# Changing a minibinder against ribonuclease VapC

A tryptophan on one of the target's helices, with leucines and a tyrosine nearby, gave this site its hydrophobic character. The target was ribonuclease VapC from a Gammaproteobacteria bacterium, and the binder was a helical protein of 66 residues. All structures and binding effects were computed, so however plausible, they remain unmeasured predictions.

Target sequence: MAPIGVPVEASLAIANRRSDGNSVANLLVDTGFLVALYRRNDELHQSALRFLQGNREGLITVAPVIVEACHFLAIEARMHLLQWITREGLTVFEIPQAVYSKLAALMEKYRNLDCDLADVALLWLAAESRQRRILTVDERDFSTYRLPDRKRLELVEWMSADGSGERR

Starting binder: DEEREELRELIAELWRMLYSGWDVILFNLREEAEEDGDEEAREAYEELLAEFEAAEEAYEEAMAAV

Each step altered the current lead, meaning the best design so far, and was compared with it. The binder's first helix lay against the target, and changes fell in that helix unless noted.

## Step 1: V24P

Binder V24 was nestled among target L37, Y38, L52 and W84. Proline there was predicted to be deleterious, and no reliable bound arrangement emerged. Lacking a backbone NH, it probably disturbed the helix.

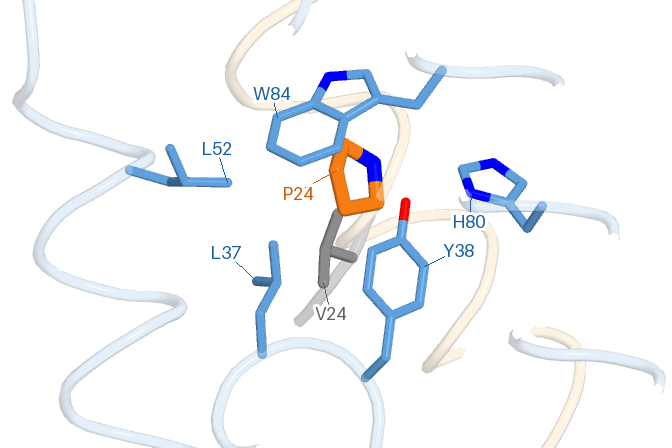
V24P near target L37, Y38, L52 and W84, with the old side chain gray, the new one orange and target residues blue. The close-ups each come from a single predicted structure, whose polar contacts are dashed; the description keeps to bonds found in a majority of the models.

## Step 2: A12R

Binder A12 had no lasting target contact. The arginine variant was a better predicted binder and became the current lead. R12 made no lasting contact either, but binder R16 gained packing against target E88, while binder M17 left target V24. Any benefit seemed indirect.

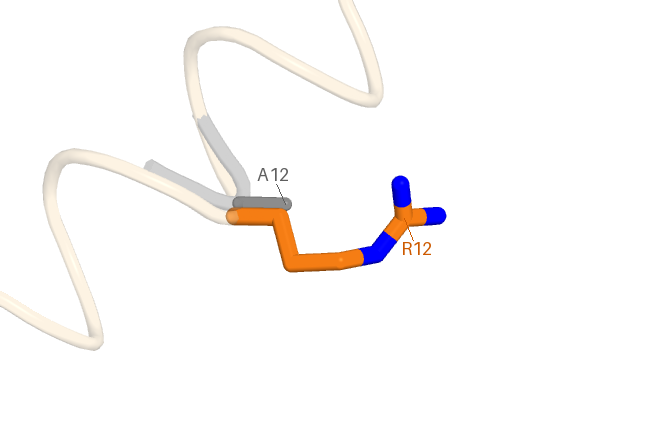
A12R, with no target residue close enough to draw.

## Step 3: Y19F, F27L, E35K and E61A

Binder F27 rested against target Y38, E76, A77 and H80, and binder E35 formed a salt bridge with target R40. Y19 and the second helix's E61 lacked persistent contacts. Together, the changes were expected to reduce affinity greatly. The binder could not be placed confidently; losing the ring at 27 and reversing the charge at 35 were both plausible causes.

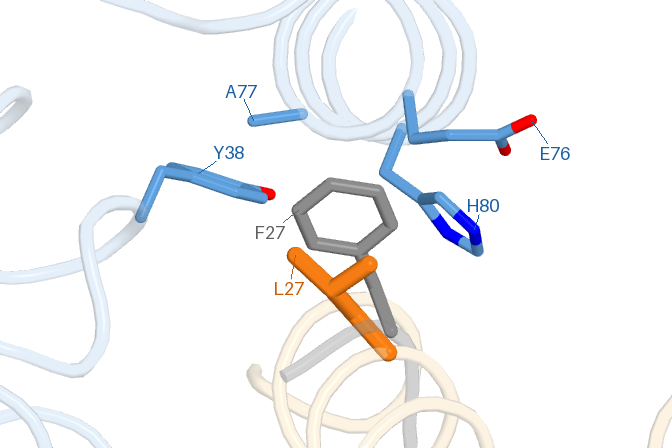
F27L beside target Y38, E76, A77 and H80.

## Step 4: R16H, M17V, L18Y and S20L

Binder R16 formed a salt bridge with target E88, M17 and L18 grazed target R56, and S20 had a backbone hydrogen bond to target W84. The variant was a much poorer predicted binder. H16 traded the salt bridge for a hydrogen bond to E88's backbone, V17 and Y18 packed against R56, and L20 reached target R87 and G89. These added contacts did not explain the decline, and no change was isolated.

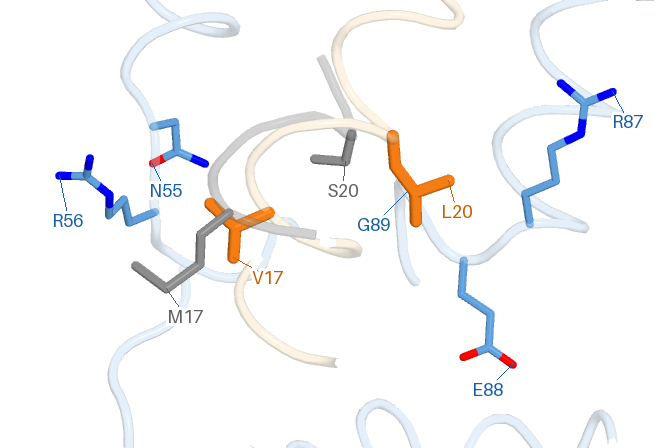
S20L and M17V near target N55, R56, R87, E88 and G89.

## Step 5: V24I

Binder V24, contacting target L37, Y38, L52 and W84, grew by one carbon. This was expected to give a weaker binder. Isoleucine touched the same four residues, suggesting that the space was already well filled by valine.

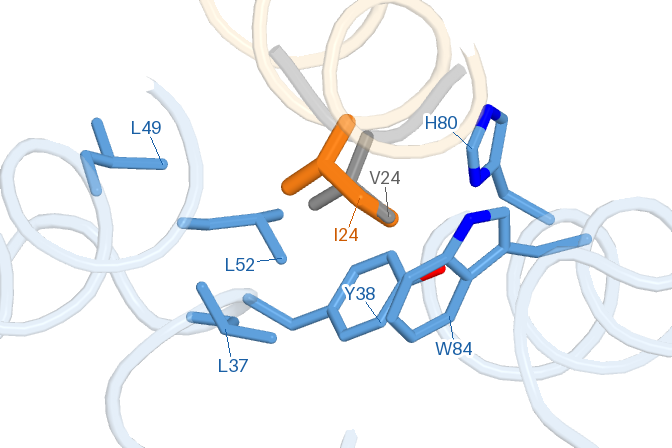
V24I among target L37, Y38, L52 and W84.

## Step 6: F52L

Binder F52, in the second helix, only brushed target R87. Leucine was predicted to be neutral and was not kept. The faint contact vanished, so it had probably contributed little.

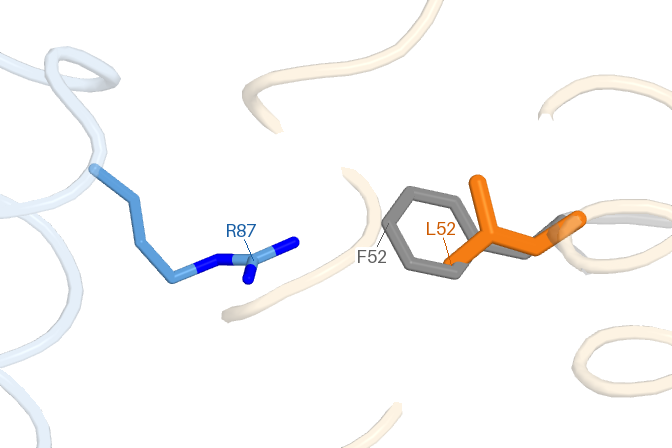
F52L near target R87.

## Step 7: L10R

Binder L10 made no regular contact with the target. Arginine here was expected to reduce affinity. R10 found no partner, but the binder shifted, gaining hydrogen bonds to target R56 and W84 while losing salt bridges from E13 to target R18 and from R16 to target E88. The leucine may have supported the binder's own fold.

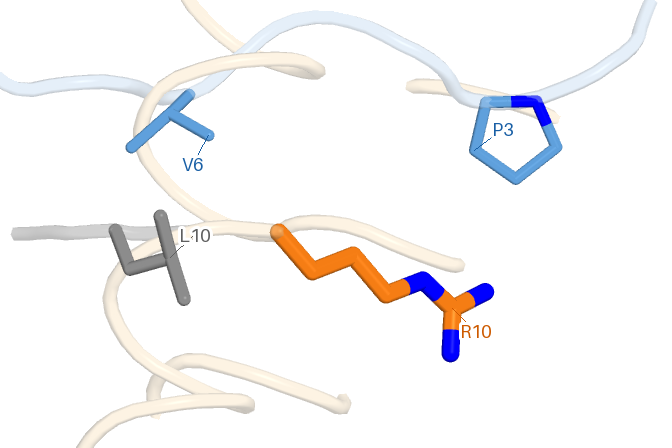
L10R near target P3 and V6.

## Step 8: E31Y

Binder E31 lay at the fringe of target R40. Tyrosine made a poorer predicted binder. It packed against R40, but the binder moved and its E35 lost the salt bridge to that arginine, perhaps outweighing the new packing.

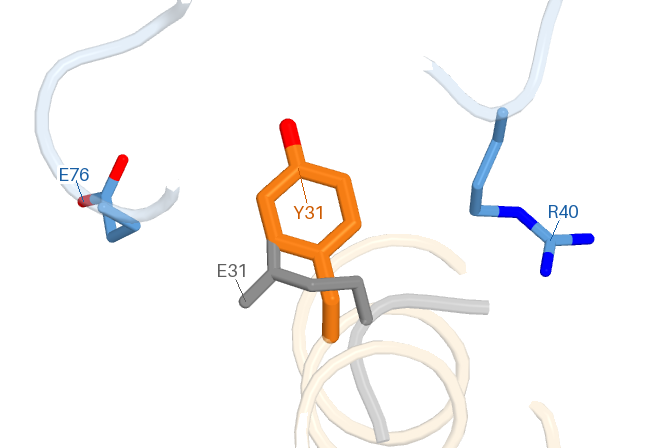
E31Y near target R40 and E76.

## Step 9: V24M, I25V, F27P and E35S

Binder V24 and F27 flanked target Y38, I25 touched target Q53, and E35 paired with target R40. This set was predicted to be strongly deleterious, leaving no dependable model of the complex. Proline within the helix was a likely contributor, though any of the four could have mattered.

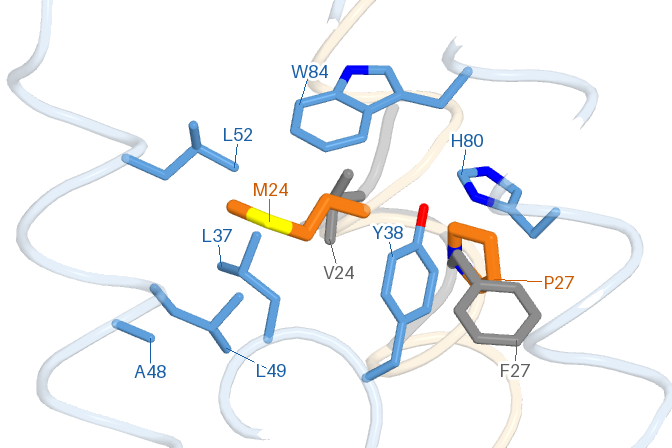
V24M and F27P near target L37, Y38, L52, H80 and W84.

## Step 10: S20G, N28F, E60R and A62L

Binder S20 hydrogen-bonded to target W84 through the backbone, while N28 bonded to target L37's backbone and touched target H45. E60 and A62, in the second helix, had no stable contacts. The result was expected to be a weaker binder. F28 packed against target L37, Y38, R40 and H45, but both hydrogen bonds disappeared, and the binder shifted with the same gains and losses as in step 7. Glycine may also have loosened the helix.

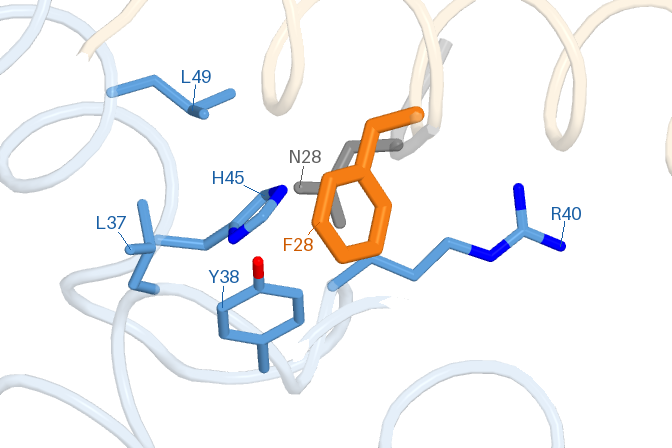
N28F beside target L37, Y38, R40 and H45.

## Step 11: Y19H

Binder Y19 had no consistent target partner. Its replacement by histidine was predicted to be deleterious. H19 had none either, and binder E13 lost its salt bridge to target R18, for reasons the contacts left unclear.

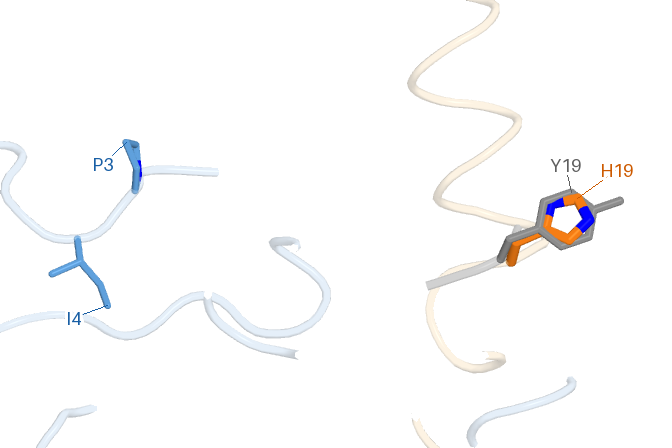
Y19H near target P3 and I4.

## Step 12: F27N

The ring of binder F27 lay against target Y38, E76, A77 and H80. Asparagine was expected to reduce affinity sharply, and the binder's placement became uncertain. A small polar side chain presumably could not replace that broad packing surface.

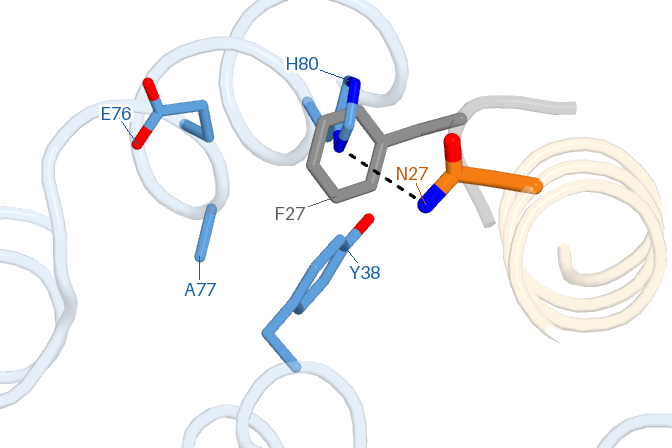
F27N beside target Y38, E76, A77 and H80.

## Step 13: I25M, N28Q, E31R and E56N

Binder I25 touched target Q53, and N28 engaged target L37 and H45. E31 and the second helix's E56 skimmed target R40 and R87, respectively. The combination was a poorer predicted binder. M25 and Q28 both reached target L49, and R31 bonded to target Y38's backbone but brought positive charge close to R40. The binder shifted, separating its V24 from Y38 and its E13 from target R18. Repulsion and these losses may all have contributed.

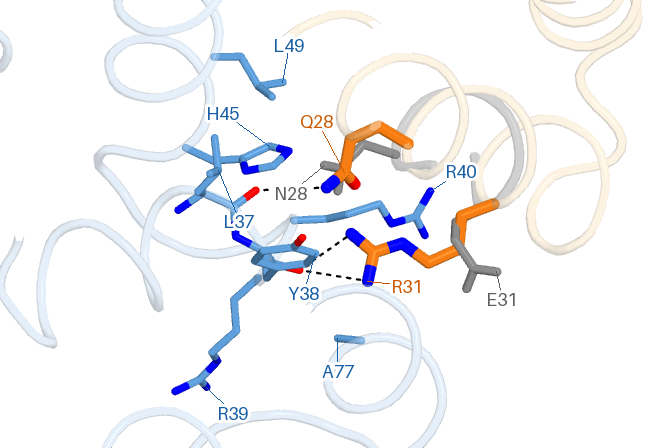
N28Q and E31R near target L37, Y38, R40, H45 and L49.

## Step 14: E13D

Binder E13 formed a salt bridge with target R18. Shortening it was expected to leave affinity about the same, and the current lead stayed. Aspartate preserved the bridge, so this pairing apparently tolerated either length.

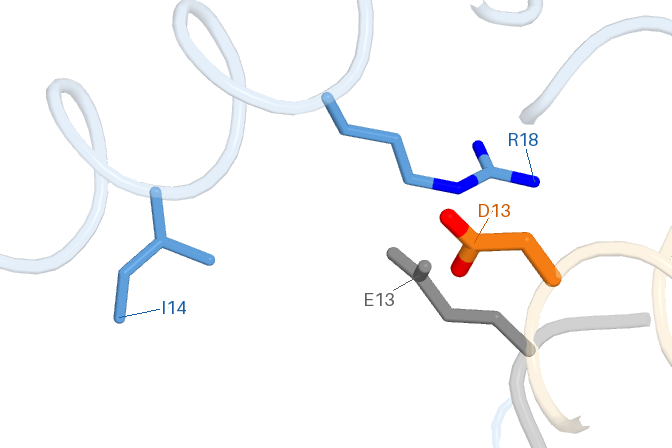
E13D near target I14 and R18.

## Step 15: D36W

Binder D36 was paired with the charge of target R40. Tryptophan was predicted to be neutral and was not adopted. It packed against R40, while the salt bridges from both 35 and 36 were lost. Packing may have compensated, or those bridges may have been worth little.

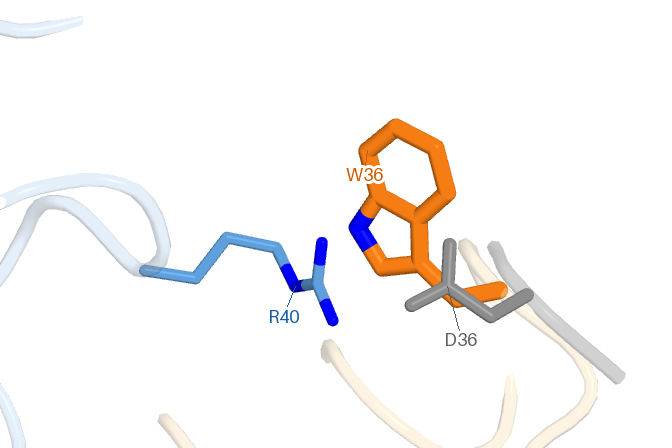
D36W beside target R40.

## Step 16: F27E

Binder F27, packed against target Y38, E76, A77 and H80, became glutamate. The variant was expected to be a far weaker binder and had no convincing bound position. As with asparagine, losing the ring was the likely problem, possibly compounded by repulsion from E76.

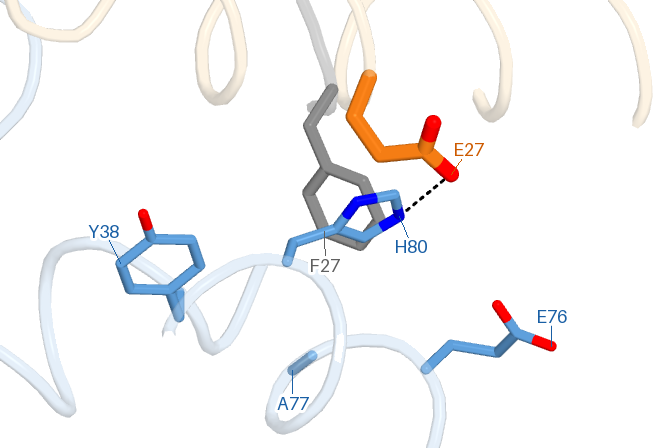
F27E beside target Y38, E76, A77 and H80.

## Step 17: M17Q

Binder M17 made only glancing contact with target N55 and R56. Glutamine was predicted to be neutral, leaving the current lead in place. It packed against R56, suggesting that this edge position accepted a polar side chain of similar size.

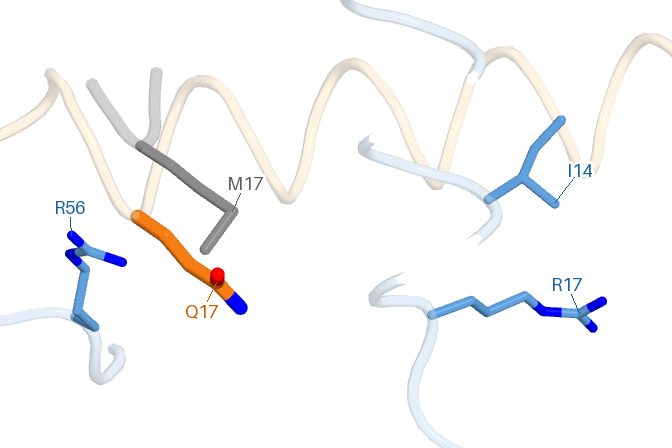
M17Q near target I14, R17 and R56.

## Step 18: E32A

Binder E32 leaned on target R40 without forming a salt bridge. Alanine was expected to enhance affinity and was carried forward. A32 scarcely reached R40, binder E35 lost its bridge to it, and binder D23 lost packing against target R87. These losses did not explain the gain; alanine may have stabilized the helix or eased crowding among the binder's acidic residues.

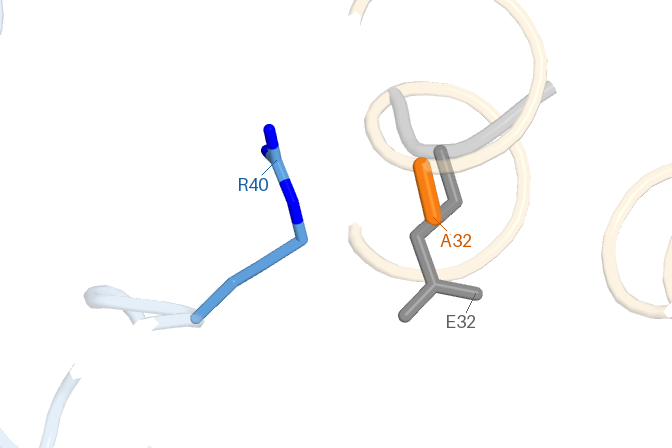
E32A beside target R40.

## Step 19: W15F, R16F, G21A and N28M

Binder W15 lacked a lasting contact, R16 paired with target E88, G21 grazed target L52 and W84, and N28 engaged target L37 and H45. Together, the changes were predicted to be beneficial, giving a new current lead. F15 packed against target R18 and E88, F16 against target R56, E57 and G58, A21 against target L52 and Q53, and M28 against target Y38, R40 and H45. The binder shifted, bringing its R8 to target D20 and its R12 to target R56. Broader packing probably helped, although no single change could be credited.

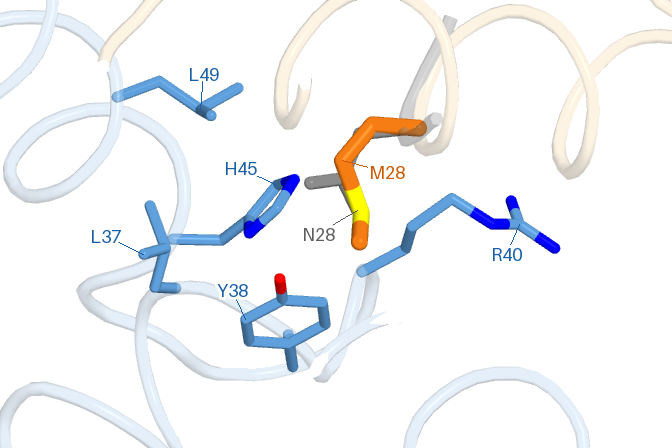
N28M beside target L37, Y38, R40 and H45.

## The resulting design

The best design carried A12R, W15F, R16F, G21A, N28M and E32A. It was a far better predicted binder than the starting sequence, with a confidently modelled interface.

Final binder: DEEREELRELIRELFFMLYSAWDVILFMLREAAEEDGDEEAREAYEELLAEFEAAEEAYEEAMAAV

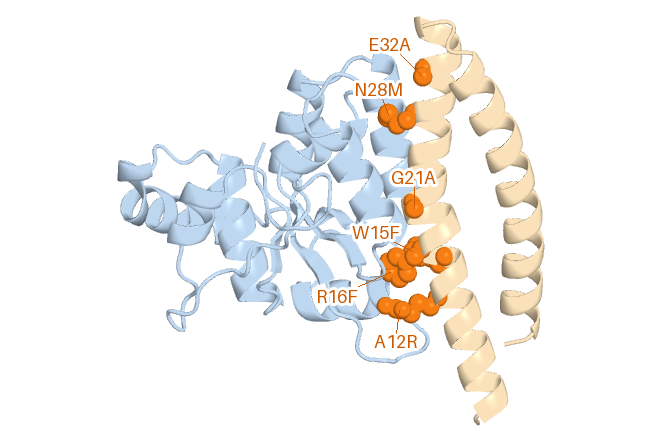
The final complex, with the target pale blue, the binder pale orange and side chains differing from the start as orange spheres.

## What the target wanted

The predictions favored a hydrophobic center on an unbroken first helix: valine at binder position 24, against target L37, Y38, L52 and W84, and phenylalanine at 27, against target Y38, E76, A77 and H80. Beside it, binder Y19 and S20 made backbone hydrogen bonds to W84, and binder D23 engaged target H80 and R87, although D23 was never varied.

Around that center, the predictions favored arginine at 12 and alanine at 32, along with F15, F16, A21 and M28 as a group. Acidic binder residues 13, 35 and 36 ended up paired with target R56 or R40, but the edges were more forgiving: aspartate at 13, glutamine at 17 and tryptophan at 36 were each tolerated.

The predictions argued against proline or extra bulk at 24, polar or acidic replacements at 27, arginine at 10, histidine at 19 and tyrosine at 31. Positive charge facing target R40 was also suspect, though it was tested only alongside other changes.